Side-chain choices in a minibinder for a SUKH-4 immunity protein

How can a small helical protein grip a surface where aromatic and aliphatic side chains lie among acidic ones? Covering the greasy groups is usually favorable, but any polar group buried with them needs a partner to replace the water it loses. That is the problem posed by this site on the SUKH-4 immunity protein from Thermoactinomyces.

Target sequence: MAELTKELKAFWKDQLVPFHHEQLPQSGLSDSTLTFLSSVGLPLDSEKVKGSPFYLHFYDQPKMKRDHEGEDYLMIAENEGNEIGIHCQTDCLYYLDSFFAKGKRWMNADLSTFLMFLKIYLRHQPQLIDSMETGDEERIRGIVGEIKRQFHQFDPKALGEEETYWAVILEQVEDGLIC

Starting binder, 73 residues: MTFEKKIKKVFRFLSFLKGVPPEEMEEFYEYGDEIRKLDSLEDVIALTEFRIETTDSPSFKKNGEIILKLLLA

Predicted structure:
């Protein structure tokens, strides 16, 4: 926690916006999630997360939602029709997805690994954009391979199957569809 | 790539559509429902080509061409 928090603050700086207690639900959140949101925050002021490939718009008033199976989520962002939620029982993040047969895609084990993944991707994104503009498929595969190596270091389950959020993002990058 | 894997790849693409106006999203939902009912790659390709040709949606025409490339790969 403390080591990742320092690294996240160094990268995100003033783009991280901590939440006031009144912006958050009064109950239902783990102590870990509540502490992260109130002391570290989310990158609400980041133009990079609002752009390709994420198109993430973080809510300033996260709201609790219960799915059809009775599971509670804290909804923290949307992405042009799909929402991102923190599963309250496990702290795991899910991408709620109406085109996926299971209705949700696993993302990350917690908020800190999610923000680390965004950081890792964003640090490689300029080279991905450059490689796609020149059509250098070998270089794209190399960059994606390095991203996968770093992702595995922090959250190996995020690439543990082909239908996870990050597995799909990286598949589409390798296919030349997004960058 | 098998028919099943191609269809899964198409649905993964649909899950991450960007820049589609809300009023144009209905055609993507209808398309998804239709291709779930088909059991051959040839039928999915034919449906995709038909919708690209007949759609009034600029978003569907653009994204449909990408979908068609995924199906033909």
């Amino acid at each position: 926690m403390a080591e990742l928090t320092k690294e996240l603050k160094a990268f995100w700086k003033d783009q991280l916006v901590p939440f006031h207690h009144e912006q958050l639900p009064q109950s239902g959140l783990s102590d870990s999630t509540l502490t992260f949101l109130s002391s570290v925050g989310l990158p609400l002021d980041s133009e990079k997360v609002k752009g390709s490939p994420f198109y993430l718009h973080f809510y300033d008033q996260p709201k609790m939602k219960r799915d059809h199976e009775g599971e509670d989520y804290l909804m923290i962002a949307e992405n042009e029709g799909n929402e991102i939620g923190i599963h309250c029982q496990t702290d795991c993040l899910y991408y709620l997805d109406s085109f996926f047969a299971k209705g949700k895609r696993w993302m990350n084990a917690d908020l800190s690994t999610f923000l680390m993944f965004l950081k890792i991707y964003l640090r490689h994104q300029p080279q991905l954009i450059d490689s796609m503009e020149t059509g250098d498929e070998e270089r794209i595969r190399g960059i994606v391979g390095e991203i996968k190596r770093q992702f595995h270091q922090f959250d190996p389950k995020a690439l543990g199957e082909e239908e996870t959020y990050w597995a799909v993002i990286l598949e589409q990058v390798e296919d030349g569809l997004i960058c | 790539m098998t028919f099943e894997k191609k269809i899964k790849k198409v649905f993964r693409f649909l899950s991450f559509l960007k820049g589609v106006p809300p009023e144009e999203m209905e055609e993507f939902y209808e398309y998804g429902d239709e291709i779930r009912k088909l059991d051959s790659l040839e039928d999915v390709i034919a449906l995709t080509e038909f919708r690209i040709e007949t759609t009034d949606s600029p978003s569907f025409k653009k994204n449909g061409e990408i979908i068609l490339k995924l199906l033909l790969a």

All structures and binding outcomes here are computational estimates, and none has been measured. Each design makes one or more changes to the parent, the best binder up to that point. Target residues are marked as such, and all others belong to the binder.

1. Q: In the first helix, K5 has no steady target contact, while F16 packs on target Y95, Y165, V168 and I169. Would K5E+F16H be predicted to bind less well than the parent? A: Yes, less well, so the parent stays. E5 makes no steady contact either, and H16 keeps the same neighbors. A smaller, more polar ring probably suits this hydrophobic pocket less, though the two changes are not separated here.

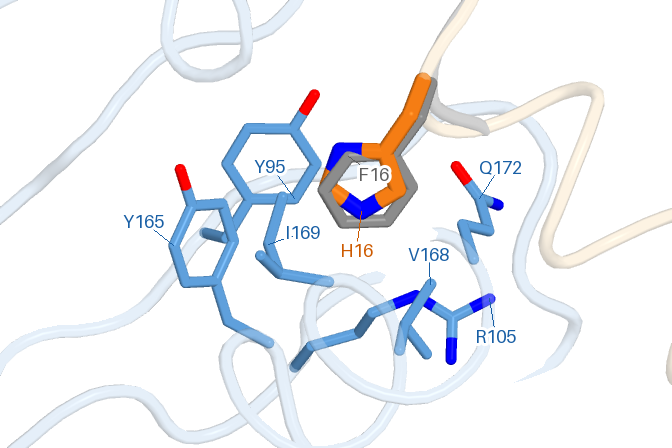
F16H beside target Y95, Y165, V168 and I169, with the old side chain gray, the new one orange and target residues blue. Here and below, any dashes link polar atoms that lie close in one sampled model; some don't hold up in repeat predictions, and the text doesn't count them.

2. Q: K9, also in the first helix, packs on target E171 and forms a salt bridge with target D175, while F16 sits in its pocket. What is the expected outcome of K9M+F16E? A: Binding is likely to be greatly impaired, and the design is dropped. No reliable pose emerges, so there are no new contacts to read. Removing a charge partner and putting a carboxylate among hydrophobic groups could each be costly.

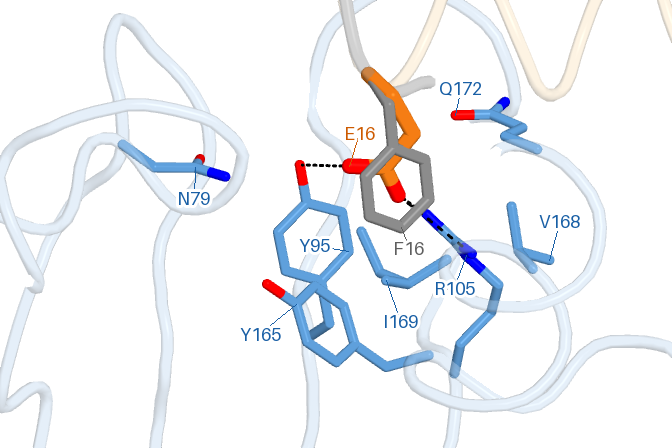
F16E with target Y95, Y165, V168 and I169.

3. Q: R12, in the first helix, lies against target E163 and V168, forms salt bridges with target E163 and E171, and hydrogen-bonds through its backbone to target Q172. What happens to binding with R12W? A: It is predicted to weaken, so R12 stays. W12 packs on target E162, E163, V168 and E171, hydrogen-bonds to that E163 and keeps the backbone bond. K5, K8 and K9 gain salt bridges as well. These contacts do not explain the loss, though the bulky indole may fit awkwardly.

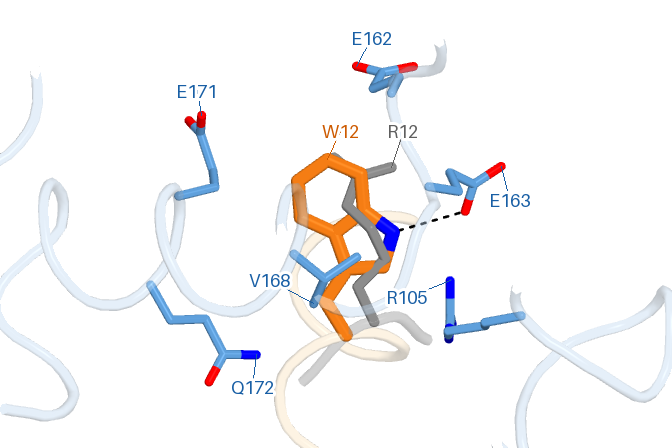
R12W with target E162, E163, V168, E171 and Q172.

4. Q: K18, in the loop after the first helix, rests on target Y55. Is K18Q expected to bind worse? A: No, better, and it becomes the parent. Q18 hydrogen-bonds to target S52 and the backbone of target P53, and packs on target P53, Y55 and I178. A neutral amide can both donate and accept hydrogen bonds, and probably tolerates partial burial here better than a charged amine.

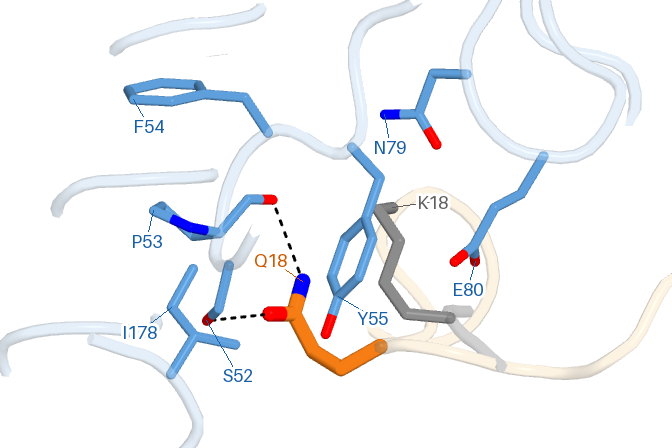
K18Q with target S52, P53, Y55 and I178.

5. Q: F13, in the first helix, only grazes target Q172 and L177, whereas F16 packs on target Y95, Y165, V168 and I169. Would F13N+F16L be predicted to bind less well than the parent? A: Yes, far less well, and neither change is kept. N13 just brushes target Q172, and L16 keeps the pocket contacts. However, F11 and L14 leave target F99, and S15 loses its bond to target D97. Leucine may fill the pocket too loosely, or asparagine may unsettle the helix.

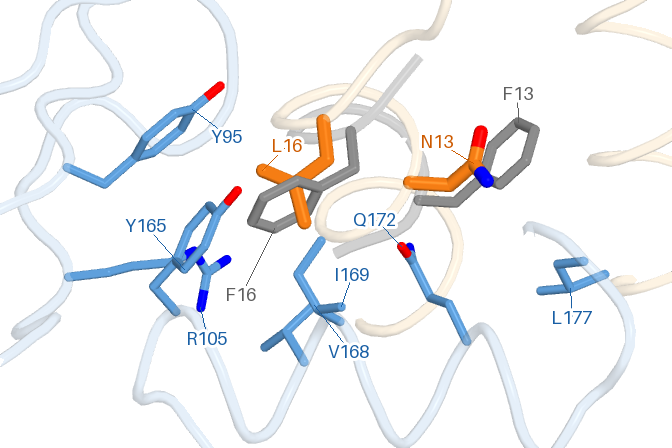
F16L and F13N with target Y95, Y165, V168, I169, Q172 and L177.

6. Q: In the current parent, R12 forms salt bridges with target E162, E163 and E171 and packs on target E163 and V168. What is the expected outcome of R12Y? A: Binding is likely improved, and Y12 joins Q18 in the parent. Tyrosine hydrogen-bonds to target E163, packs on target E163, V168, E171 and Q172, and keeps the backbone bond to that glutamine. F13 gains its own backbone bond to target Q172 and reaches target I178, while K9 pairs with target E171. Tryptophan also gave up the salt bridges, so the difference may lie in fit, with tyrosine offering a smaller ring and a polar tip.

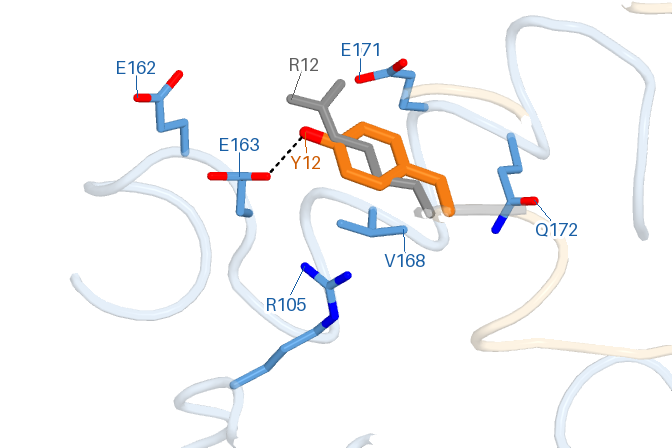
R12Y with target E162, E163, V168, E171 and Q172.

7. Q: N63, in the fourth helix, has no lasting contact with the target. What happens to binding with N63D? A: Little is predicted to change, and the parent stays. D63 is also out of contact, which probably explains why the added charge matters little. Elsewhere, Y29 gains packing on target S98 and F13 loses it on target I178.

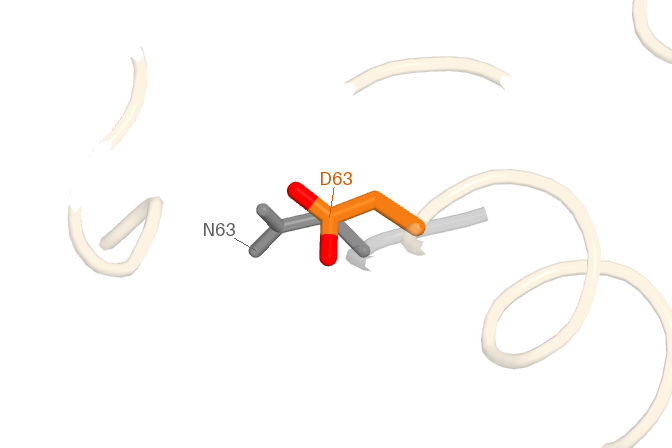
N63D, with no target residue close enough to be drawn.

8. Q: F16 occupies the pocket of target Y95, Y165, V168 and I169, and Y29, in the second helix, packs on target F99. Is F16A+Y29W expected to bind worse? A: Yes, much worse, and it is set aside. A16 loses the pocket and only skims target Q172, while W29 packs on target F99 and F100. The pose shifts, moving F11 off target F99 and breaking the F13 backbone bond to target Q172. An emptied pocket is the likelier cause, but the larger ring at 29 may contribute.

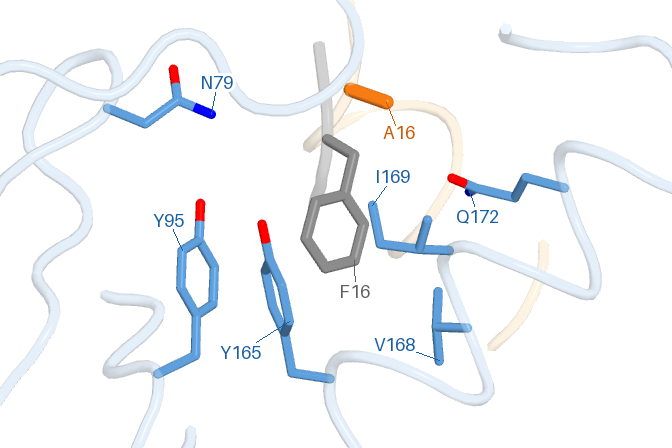
F16A with target Y95, Y165, V168, I169 and Q172.

9. Q: S15, in the first helix, hydrogen-bonds to target D97 and R105, and through its backbone to target N82 and Y95. Would S15L be predicted to bind less well than the parent? A: Yes, far less well, so serine stays. L15 packs on target Y95 and D97 but makes none of those bonds. F11 moves from target F99 to F100, and Y12 leaves target E171. Leucine probably crowds a tight polar spot and leaves its hydrogen-bonding groups unsatisfied.

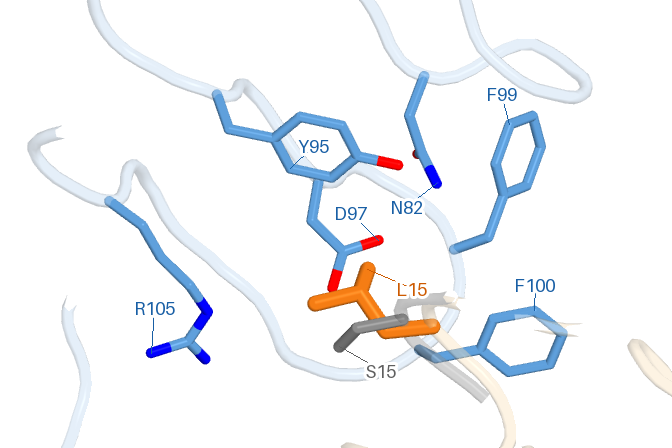
S15L with target N82, Y95, D97 and R105.

10. Q: L14, in the first helix, packs on target F99. What is the expected outcome of L14F? A: Binding is likely to be severely impaired, and leucine is retained. F14 lies on target F100 instead, as does F11, and Y12 loses its packing on target E171 and its backbone bond to target Q172. Both side chains are hydrophobic, so shape is the probable issue: the ring may not fit where leucine does.

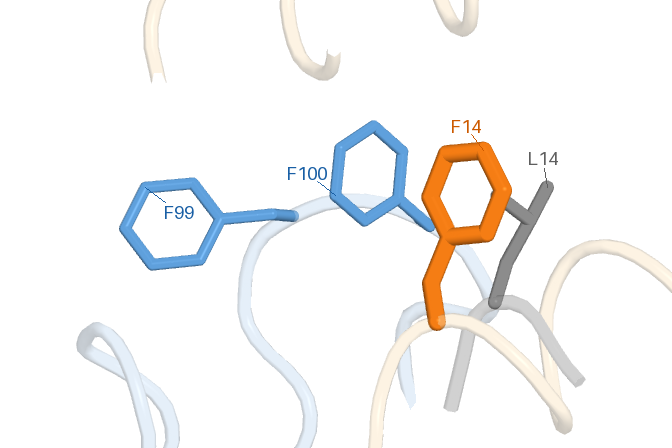
L14F with target F99 and F100.

11. Q: E49, in the third helix, makes no steady target contact. What happens to binding with E49K? A: It is predicted to stay roughly unchanged, and the parent stands. K49 finds no partner on the target either, so the reversed charge is probably too remote to matter.

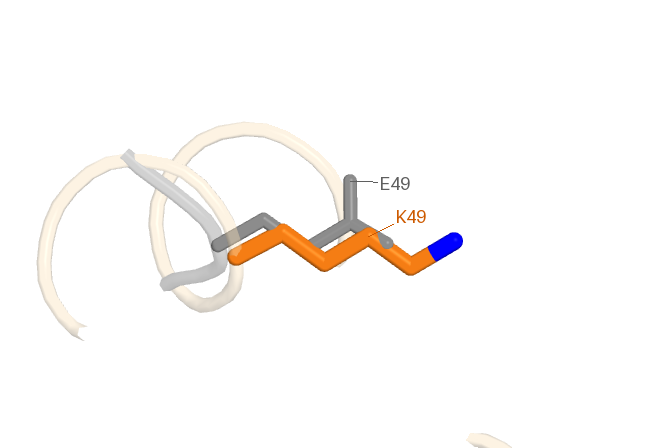
E49K, with no target residue near enough to show.

12. Q: Neither K5, in the first helix, nor N63, in the fourth, holds a contact with the target. Is K5E+N63D expected to bind worse? A: No, about equally, and the parent is kept. Both new residues stay out of contact, and F13 again loses its packing on target I178. Since K5E is tolerated here, F16H becomes the likelier cause of the loss in design 1, although that design had a different parent.

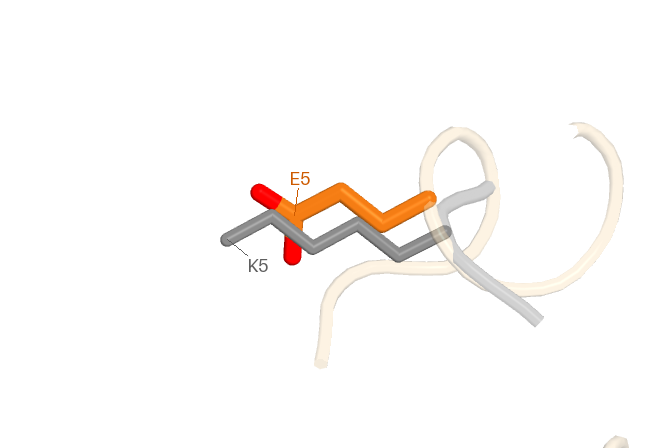
K5E, with no target residue within drawing range.

13. Q: K8, in the first helix, packs on target E163. Q18 hydrogen-bonds to target S52 and P53 and packs on target P53, Y55 and I178. Would K8Y+Q18M be predicted to bind less well than the parent? A: Yes, far less well, and both changes are discarded. The complex cannot be modelled with confidence. Methionine lacks the amide's hydrogen bonds, and tyrosine removes a positive charge beside an acidic patch, so either could be responsible.

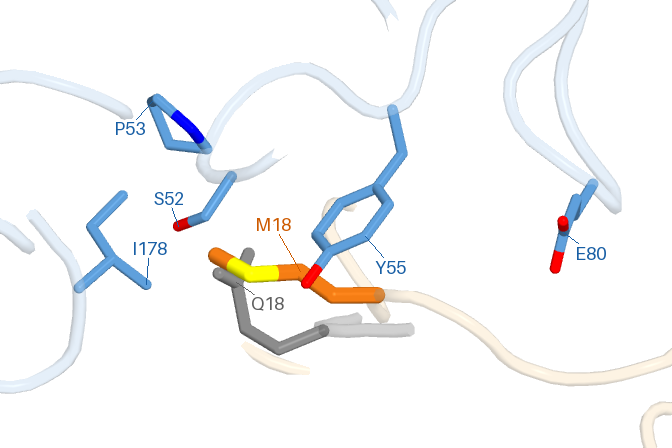
Q18M with target S52, P53, Y55 and I178.

14. Q: K69, in the fourth helix, has no steady partner on the target. What is the expected outcome of K69N? A: Binding is likely comparable to the parent's, so K69 stays. N69 is also out of contact, and this position probably contributes little to the interface.

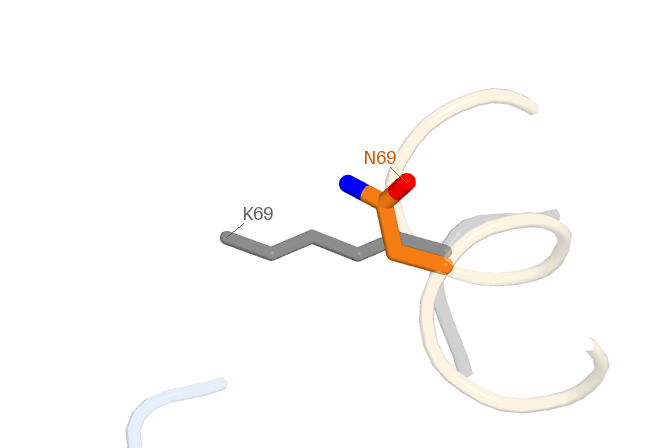
K69N, with no target residue close enough to appear.

15. Q: L17, in the loop after the first helix, lightly touches target Y55, E80 and F99. M25, in the second helix, packs on target E80 and F99. What happens to binding with L17F+M25I? A: It is predicted to improve, and both changes enter the parent. F17 packs on target N79, E80, N82 and F99, while I25 keeps only target E80. The backbones of F16 and F17 now hydrogen-bond to target N79, P22 packs on target E80, and Y29 bonds to target S98. In exchange, S15, Q18 and G19 lose bonds to target R105, S52 and E80, respectively. The ring may fill space that the shorter isoleucine frees, but neither change is tested alone.

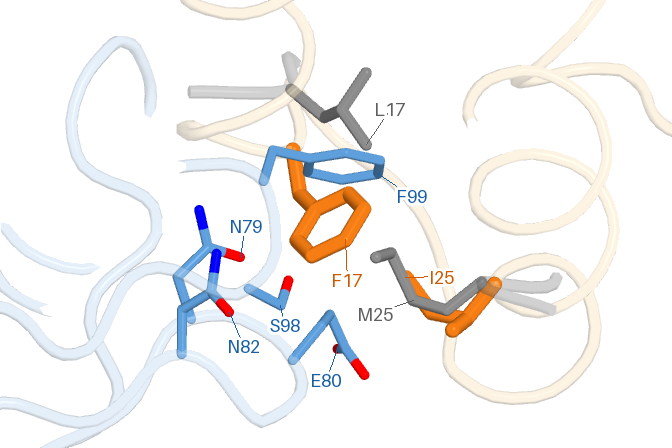
L17F and M25I with target N79, E80, N82, S98 and F99.

16. Q: R36, in the second helix, makes only glancing contact with target S98 and F99. Is R36W expected to bind worse? A: Yes, worse, so arginine stays. W36 has no steady target contact. F11 moves from target F99 to F100, and Y12 loses its hold on target E171 and Q172, much as in design 10. The slight contact lost does not explain this, and the effect may be indirect.

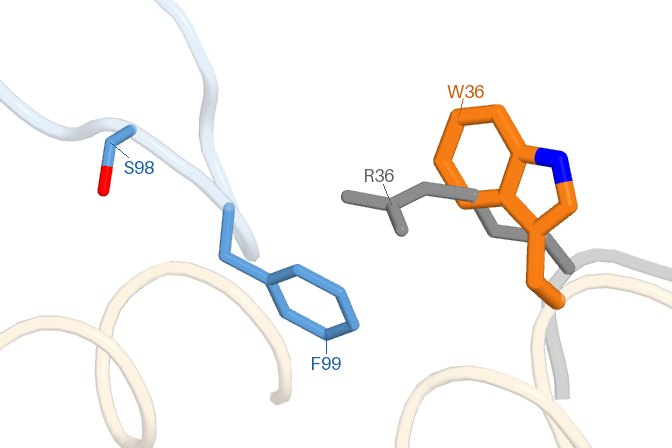
R36W with target S98 and F99.

The best design overall is design 15, which carries R12Y+L17F+K18Q+M25I. It is predicted to bind far better than the starting binder, and its interface is modelled with confidence.

Final binder: MTFEKKIKKVFYFLSFFQGVPPEEIEEFYEYGDEIRKLDSLEDVIALTEFRIETTDSPSFKKNGEIILKLLLA

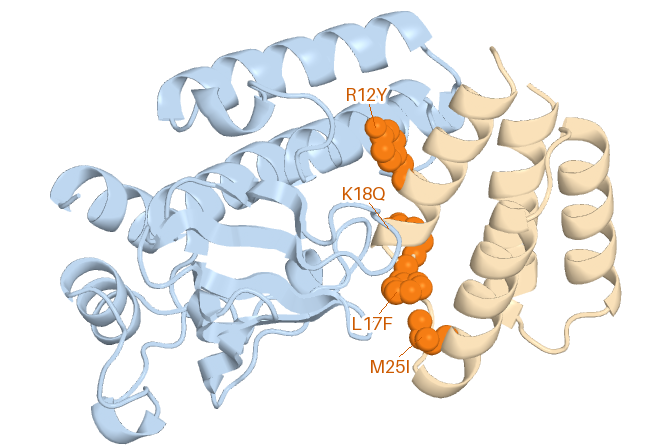
The whole final complex, with the target pale blue, the binder pale orange and side chains that differ from the start shown as orange spheres.

What does this target want? The predictions favor an interface carried by the binder's first helix and the loop after it. They favor phenylalanine at 16, against target Y95, Y165, V168 and I169: every replacement fares worse, though each comes with a second change. Position 15 suits a small polar serine that bonds to target D97. Target F99 is best met by F11 and L14, supported by Y29 and by F17, which arrives together with I25. Tyrosine is favored at 12, across target E163, V168, E171 and Q172, and a neutral amide at 18, beside target P53 and Y55. K9 supplies a positive charge for target E171 and D175.

The predictions argue against added bulk at 14 or 15, tryptophan at 12 or 36, and probably smaller or polar side chains at 16. Several designs with weaker predicted binding share a slide of F11 from target F99 to F100, which makes that shift a useful warning. The substitutions tried at 5, 49, 63 and 69, which lack steady target contacts, appear to matter little.